# Designing a minibinder against EspC

The target is EspC from Pseudonocardiaceae, annotated as an excreted virulence factor of the type VII (ESX) secretion system. The sequence used here may be one domain of the protein.

Target sequence: MPTPMDTFEVDLSALDKIAAQDLPAIATALRGIANVVTTHEGLEGPGHLDAVYAMEGAYAHFTDSVGNRQRIACDRIDATANALRDVVNLYRRADGQA

The site lies along the target's helices, roughly from Thr7 to Ile33 and from Arg69 to Tyr91. It is largely hydrophobic, with some charged residues, including Asp11, Asp22 and Arg76. The binder is a 74-residue miniprotein whose first two helices face this surface.

Starting binder: DMSPFELIISALEDVEEAFKAGGGGNEKLFLKVYKIQRKIYKFILKNTDDEELKEDVEDKIEEAEANIDEIENS

Computed backbone of the complex, before any changes:
Amino acid sequence: MPTPMDTFEVDLSALDKIAAQDLPAIATALRGIANVVTTHEGLEGPGHLDAVYAMEGAYAHFTDSVGNRQRIACDRIDATANALRDVVNLYRRADGQA
Amino acid sequence: DMSPFELIISALEDVEEAFKAGGGGNEKLFLKVYKIQRKIYKFILKNTDDEELKEDVEDKIEEAEANIDEIENS
Repeated sequence: MPTPMDTFEVDLSALDKIAAQDLPAIATALRGIANVVTTHEGLEGPGHLDAVYAMEGAYAHFTDSVGNRQRIACDRIDATANALRDVVNLYRRADGQA
Repeated sequence: DMSPFELIISALEDVEEAFKAGGGGNEKLFLKVYKIQRKIYKFILKNTDDEELKEDVEDKIEEAEANIDEIENS
């Protein structure tokens, strides 16, 4: 057998870095985009025409839908990060306790 | 239930699916997701003895590499 323990420990460290650093950074970036997309300036104060108000509302509904889908992706990125950390923990426990 | 590797694969597929359903729009973020997919799938390929999983992961690596190439060369 090759020396899988040394290579495997290096691979676990890379996986842990992805879970602790790379995936959270992607999720943070996407959440920032989703927040911008769902941030609505709203009407410019009282006196707007009903048609202008309705158009801004329709646009806000569309951008809310996009932002919501982006937030779903962020949640799934977080789930991936959690799953990776669980794998790292599982294999480190097996190595240390077995 | 699913093995830890199968859970990771499922979560990565859900991320890709959610990105596509959200209209994408962020080629740079798609690129990062595909590159991380490639790294994670290569890790799984290296660290499993399950031949069925290896074949599945090899296919997923090819898909991720194709997506990366498309974005970088578009």

All structures are computed, and each edit's effect is inferred from how a predicted interface is rated, with nothing measured. Each candidate is built from and compared with the parent, the best design up to that point.

## Met2→Ile, Asp14→Leu and Phe43→Leu

Together, Met2→Ile, Asp14→Leu and Phe43→Leu are predicted to be harmful. Leucine at 14 gives up a salt bridge with target Arg76. Leucine at 43 keeps target Asp11 and Leu15 but loses Phe8 and Leu12, which the ring reaches. Either loss could matter, while binder position 2 has no stable contact in either form. The parent stays.

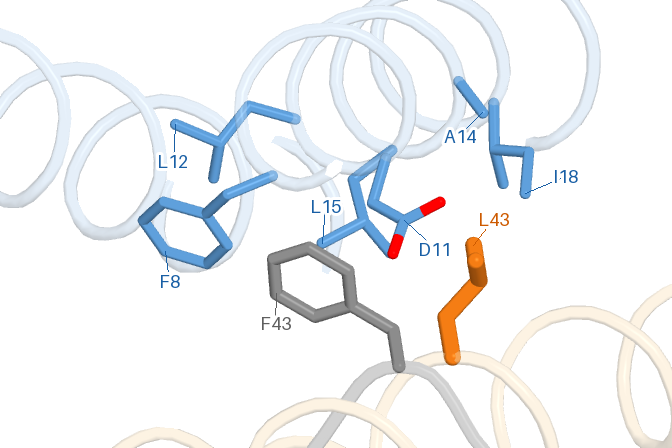
Phe43→Leu near target Phe8, Asp11, Leu12 and Leu15, with the old side chain gray, the new one orange and the target's residues blue. Here and below, any dashes link polar atoms that lie close in one sampled model; only those that persist from model to model count as bonds in the text.

## Ile36→Val

Ile36→Val is predicted to be harmless, with no gain either. Valine, one carbon smaller, keeps target Ile18 and lets go of Asp22 and Leu23, so that extra reach appears dispensable. The edit is not kept.

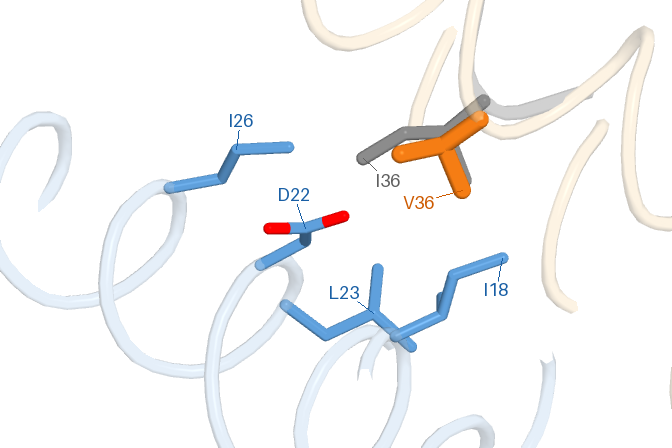
Ile36→Val beside target Ile18, Asp22, Leu23 and Ile26.

## Pro4→Asp, Gly22→Glu and Ile40→Phe

The prediction for Pro4→Asp, Gly22→Glu and Ile40→Phe is very harmful, and the candidate is dropped. The binder can no longer be placed reliably. In the parent, Ile40 rests against target Ile18 and Leu84, where a ring may not fit. The other edits add charges at the margins of the site, so the cause is unresolved.

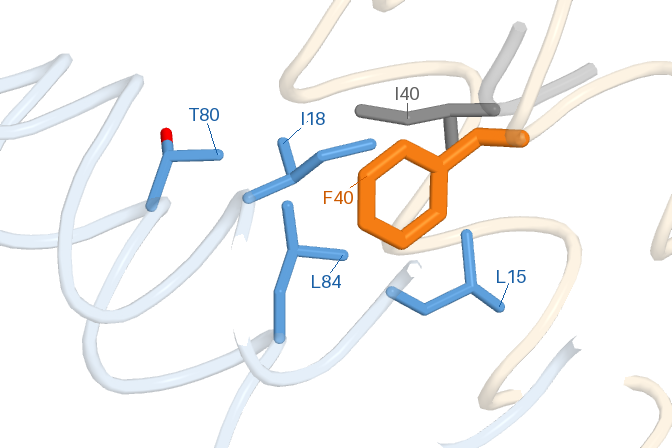
Ile40→Phe among target Leu15, Ile18, Thr80 and Leu84.

## Phe5→Pro

Phe5→Pro is predicted to be helpful. Phenylalanine lies against target Tyr91, whereas proline only grazes it and binder Pro4 takes over the contact. Further along, binder Val15 gains target Thr80 and binder Ala18 gains Arg76, while Leu12, Asp14 and Val15 each give up some packing. Proline is usually tolerated in a helix's first turn, and removing the ring may let this helix settle differently. This candidate becomes the parent.

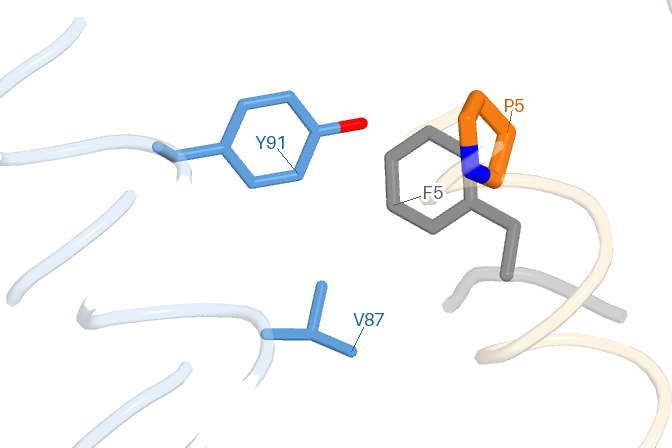
Phe5→Pro next to target Val87 and Tyr91.

## Pro4→Tyr, Leu7→His and Ala18→His

Combining Pro4→Tyr, Leu7→His and Ala18→His is predicted to be harmful. Binder position 4 moves from target Tyr91 to Leu90, position 7 loses Val87, and position 18 trades Arg76 for Ile72 while keeping Ala73. Polar histidine is plausibly a poor substitute for leucine against a valine, though no edit is isolated. None is kept.

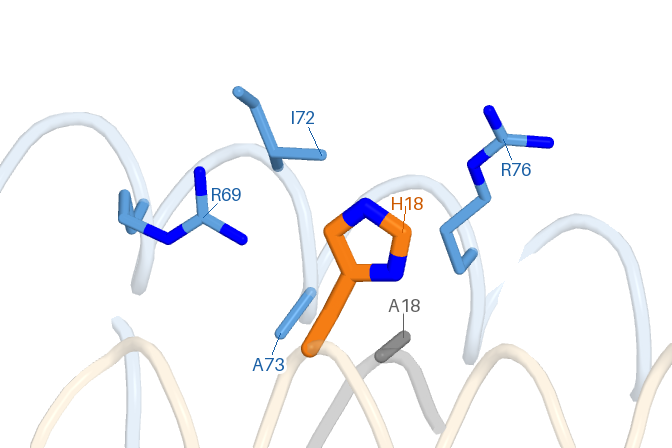
Ala18→His near target Arg69, Ile72, Ala73 and Arg76.

## Pro4→Ile, Lys32→Ile and Ile36→Ala

Pro4→Ile, Lys32→Ile and Ile36→Ala are predicted to be very harmful as a set, leaving no dependable binding mode. In the parent, these positions touch target Tyr91, Ile26 and Ile18, respectively. Alanine may trim position 36 too far even though valine is tolerated, but three contacts are disturbed at once. The parent stands.

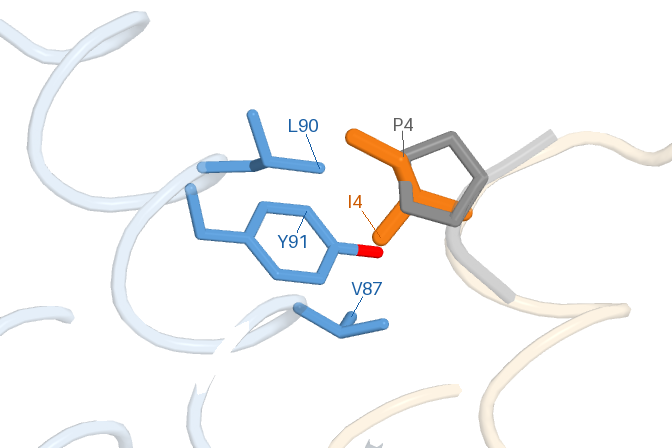
Pro4→Ile beside target Val87, Leu90 and Tyr91.

## Phe43→Val

On its own, Phe43→Val is predicted to be harmful. The ring spans target Phe8, Asp11, Leu12, Leu15 and Tyr91, while valine reaches only Asp11 and Leu15. As with leucine earlier, a smaller aliphatic side chain seems unable to cover this broad, partly aromatic patch. Phe43 stays.

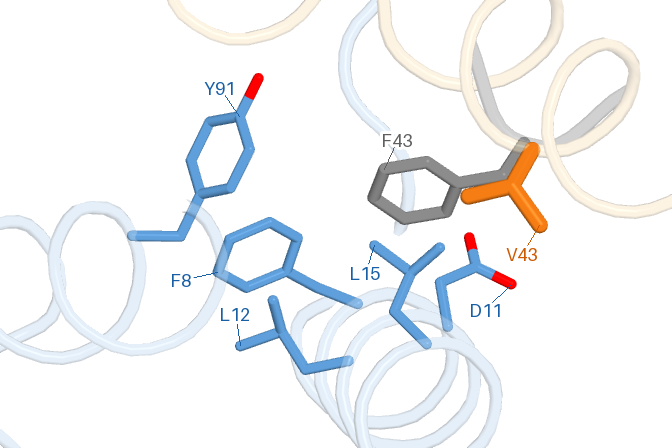
Phe43→Val with target Phe8, Asp11, Leu12, Leu15 and Tyr91.

## Ile8→Leu, Ala11→Leu and Gly23→Ala

Ile8→Leu, Ala11→Leu and Gly23→Ala are together predicted to be helpful. Binder Leu8 keeps target Val87 and exchanges Leu84 for Tyr91. Binder Leu11 covers target Thr80, Ala83 and Leu84, where alanine meets only Leu84. In the loop, Ala23 turns a glancing contact with target Leu30 into packing. Fuller hydrophobic coverage is a likely explanation, although the credit cannot be divided. All three carry forward.

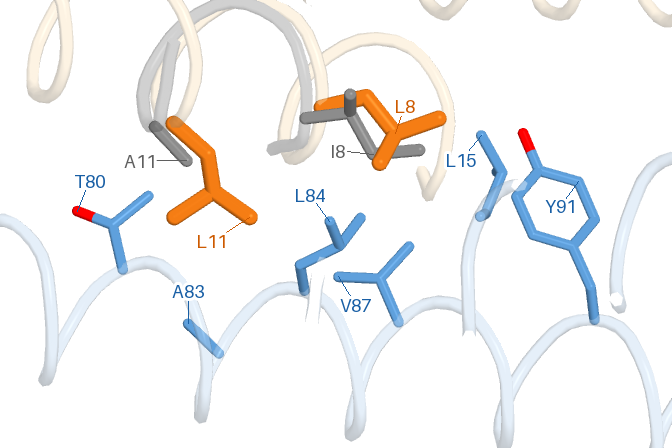
Ile8→Leu and Ala11→Leu against target Thr80, Ala83, Leu84, Val87 and Tyr91.

## Asn47→Leu

The single edit Asn47→Leu is predicted to be very harmful. Leucine keeps target Phe8 and adds Tyr91, but binder Leu8 loses Tyr91, and binder Leu11 and Ile40 both lose target Leu84. The new contact may pull the binder away from a better fit across the middle of the site. Asn47 is retained.

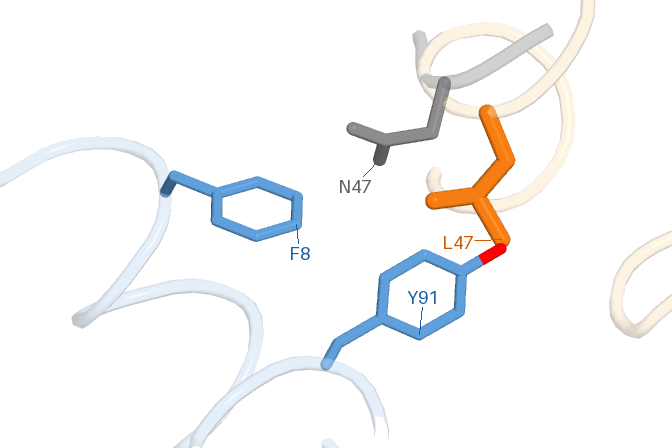
Asn47→Leu near target Phe8 and Tyr91, with the old binder overlaid on the new pose.

## Pro4→Gly, Lys39→Gln and Phe43→Lys

With Pro4→Gly, Lys39→Gln and Phe43→Lys, the predicted effect is very harmful and the binder's position becomes uncertain. The edited residues meet target Tyr91, Ile18 and the patch around Phe8 in the parent. Putting a charge in place of the ring at 43 is a natural suspect, though the other edits may contribute. The candidate is discarded.

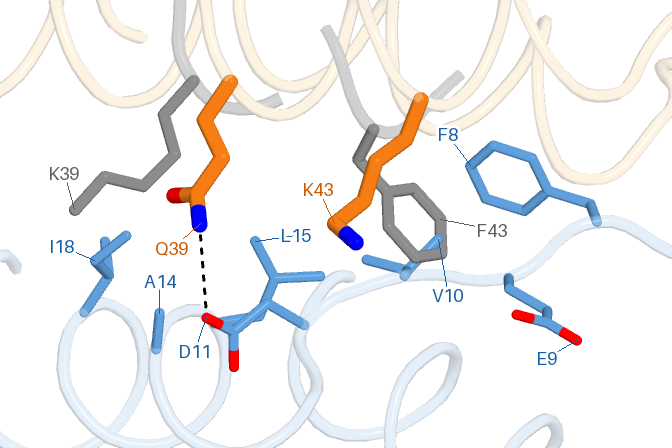
Phe43→Lys and Lys39→Gln near target Phe8, Asp11, Leu15 and Ile18.

## Asp14→Arg, Ala18→Ile and Phe19→Glu

Asp14→Arg, Ala18→Ile and Phe19→Glu are predicted to be very harmful, and no convincing complex emerges. Arginine at 14 could repel target Arg76, and isoleucine could crowd the space that alanine occupies by Ala73 and Arg76. Glutamate at 19 replaces a ring that rests on target Ile26. The parent is unchanged.

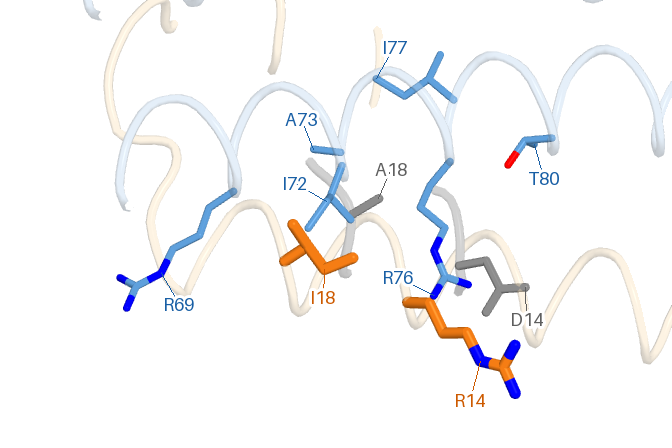
Ala18→Ile and Asp14→Arg near target Ala73, Arg76, Ile77 and Thr80.

## Ser10→Glu, Asp14→Glu and Ile40→Val

The set Ser10→Glu, Asp14→Glu and Ile40→Val is predicted to be helpful. Binder Asp14 only brushes target Arg76 and Thr80, whereas the longer glutamate forms a salt bridge with Arg76 and packs against Thr80. Binder Glu17 loses its own bridge to that arginine. Binder Val40 keeps target Leu15 but gives up Ile18 and Leu84, and position 10 makes no lasting contact either way. A better-placed charge may explain the gain, but it is not tested alone. All three edits enter the parent.

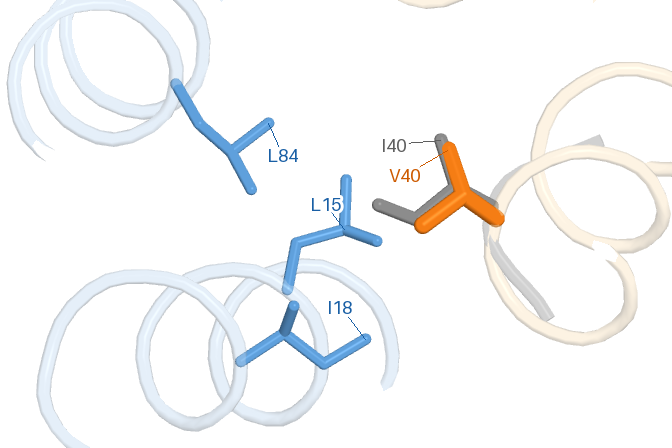
Ile40→Val with target Leu15, Ile18 and Leu84.

## Asp69→Glu

Asp69→Glu is predicted to be neutral. The position is on the binder's third helix, keeps its charge and has no stable target contact before or after. The edit is left out.

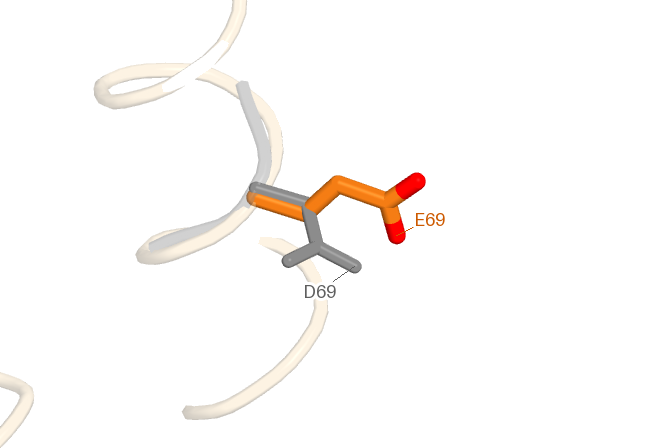
Asp69→Glu, with no target residue near enough to draw.

## Leu7→Ala, Glu17→Ala and Phe43→Met

Taken together, Leu7→Ala, Glu17→Ala and Phe43→Met are predicted to be very harmful. Binder Ala7 hardly reaches target Val87, and position 17 stays marginal to Arg76. Methionine keeps target Asp11 and Leu15 and adds Ala14, but loses Phe8, Leu12 and Tyr91. Binder Lys46 also loses its salt bridge to target Asp11, though Asn47 gains a hydrogen bond there. Thinner packing on both helices probably contributes, and the parent stays.

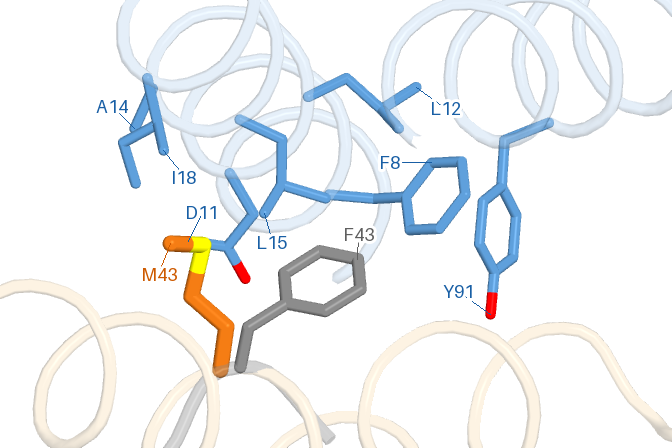
Phe43→Met among target Phe8, Asp11, Leu12, Ala14, Leu15 and Tyr91.

## Glu17→Asp, Ala18→Thr and Phe43→Met

Glu17→Asp, Ala18→Thr and Phe43→Met are also predicted to be very harmful. Binder Asp17 drifts from target Arg76, while Thr18 keeps it and adds Ala73. Methionine again misses target Phe8, Leu12 and Tyr91. The shared loss points toward position 43, although methionine is never tried alone. Nothing carries forward.

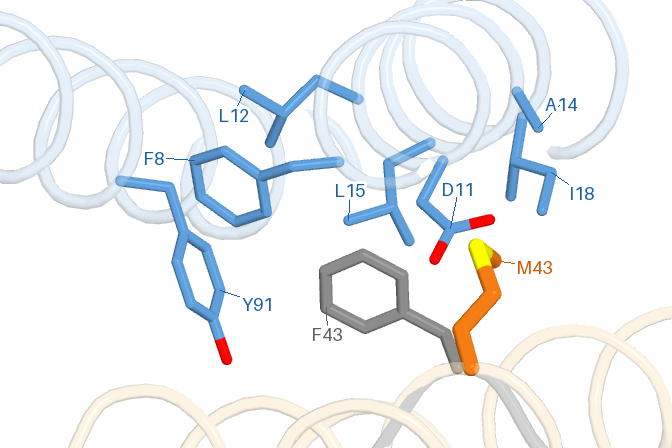
Phe43→Met in this candidate, with target Phe8, Asp11, Leu12, Ala14, Leu15 and Tyr91.

## Ile36→Val

In the current parent, Ile36→Val is predicted to be harmless. Packing against target Ile18 fades to light contact with Ile18, Asp22, Leu23 and Ile26, while binder Asn47 gains a hydrogen bond to target Asp11. With no net benefit, isoleucine remains.

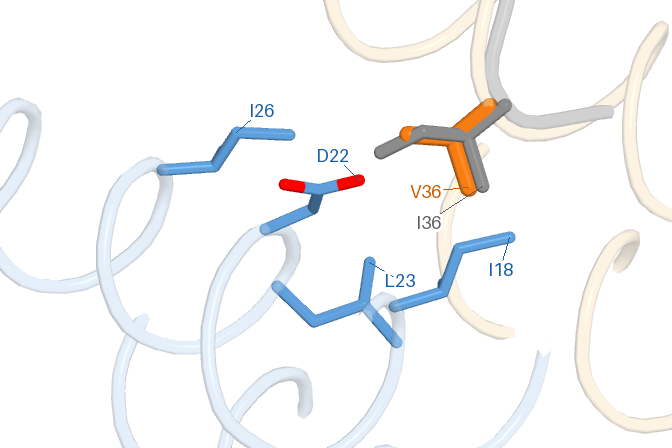
Ile36→Val facing target Ile18, Asp22, Leu23 and Ile26.

## Phe30→Leu

Phe30→Leu is predicted to be helpful, although neither side chain holds a contact with the target. Elsewhere, binder Ile36 gains target Asp22 and Leu23, and binder Ala23 regains target Leu30. Binder Glu14 loses Thr80, Val33 loses Ile26, and Gly22 loses a backbone hydrogen bond to Gln70. These mixed shifts do not explain the gain, which may come from packing within the binder. The candidate becomes the parent.

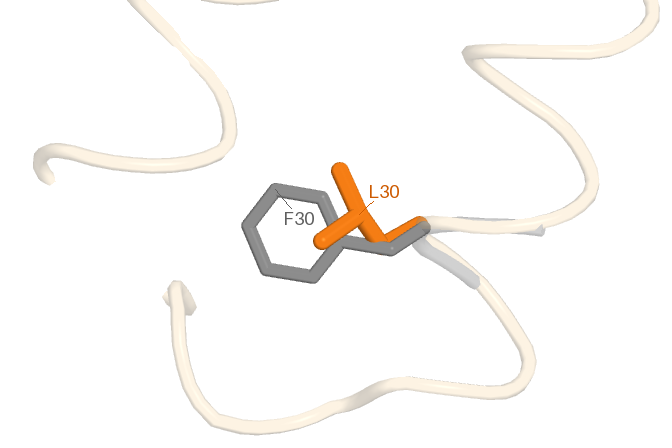
Phe30→Leu, with no target residue within drawing range.

## Pro5→Ser, Phe19→Lys and Gly22→Ile

For Pro5→Ser, Phe19→Lys and Gly22→Ile, the prediction is very harmful. Binder Ser5 gains a backbone hydrogen bond to target Tyr91, and Ile22 reaches target Leu30. However, lysine abandons the ring's contacts with target Ile26 and Ile77, and binder Val15 loses target Leu23 and Thr80. Lost hydrophobic packing plausibly outweighs the additions. The edits are dropped.

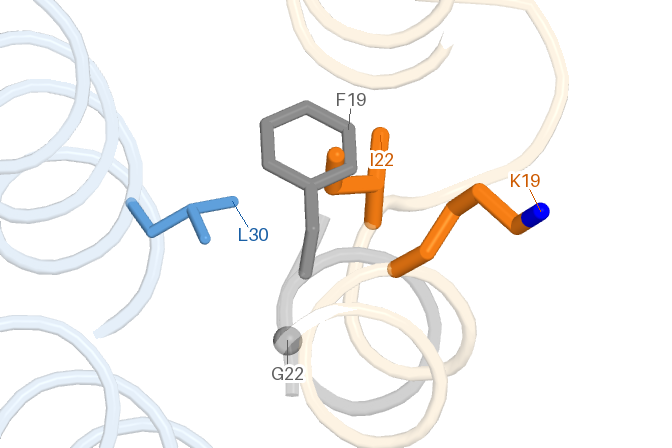
Gly22→Ile and Phe19→Lys with target Leu30, the old binder overlaid on the new pose.

## Asp1→Ser, Ile36→Val and Asp69→Glu

Asp1→Ser, Ile36→Val and Asp69→Glu are predicted to be harmless overall, but no better than the parent. Binder positions 1 and 69 stay clear of the interface. Valine loosens the contacts with target Ile18, Asp22 and Leu23, while binder Val33 recovers target Ile26. The parent is kept.

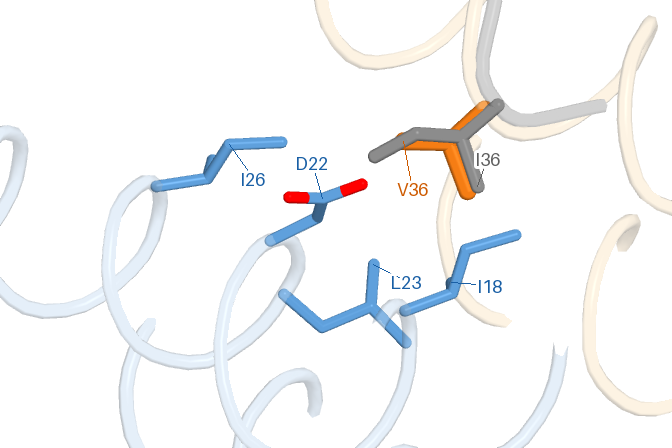
Ile36→Val alongside target Ile18, Asp22, Leu23 and Ile26.

## The best design

The best design is the Phe30→Leu candidate, which also carries Phe5→Pro, Ile8→Leu, Ser10→Glu, Ala11→Leu, Asp14→Glu, Gly23→Ala and Ile40→Val. It is predicted to be far better than the starting binder, and its interface is modelled with confidence.

Final binder: DMSPPELLIELLEEVEEAFKAGAGGNEKLLLKVYKIQRKVYKFILKNTDDEELKEDVEDKIEEAEANIDEIENS

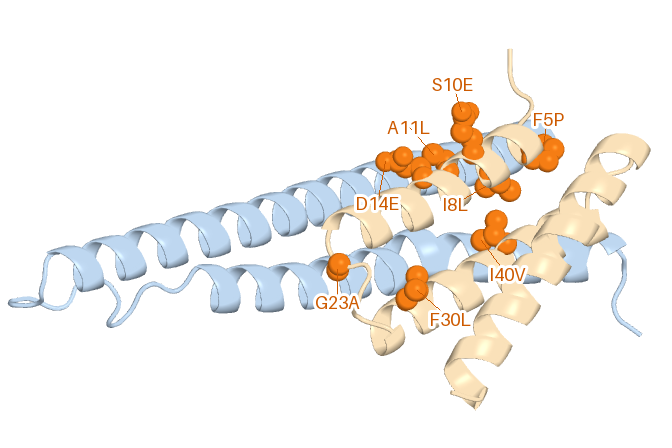
The whole final complex, with the target pale blue, the binder pale orange and side chains that differ from the start as orange spheres.

## What this target wants

The predictions favor hydrophobic coverage from two helices, with polar partners for the charged residues. On the binder's first helix, Pro4 meets target Tyr91, and leucines at 7, 8 and 11 cover the stretch from target Thr80 to Tyr91. Binder Val15 and Phe19 cover target Leu23, Thr80, Ile26 and Ile77. Beside target Arg76, the favored design has glutamate at 14 and a small alanine at 18. Most of these preferences come from grouped edits and are tentative, but proline over phenylalanine at 5 is supported alone.

On the second helix, the predictions favor phenylalanine at 43, spanning target Phe8, Leu12, Leu15 and Tyr91. Every candidate that replaces it fares worse. Binder Lys46 and Asn47 supply a salt bridge and a hydrogen bond to target Asp11. Position 36 accepts isoleucine or valine, valine serves at 40, and leucine is preferred to phenylalanine at 30, away from the interface.

The predictions argue most directly against shrinking Phe43 and against leucine at 47. Candidates with a charge at 19, arginine at 14, a larger residue at 18 or a ring at 40 also fare poorly, though always alongside other edits. A new local contact is a poor guide when it costs packing elsewhere in the site.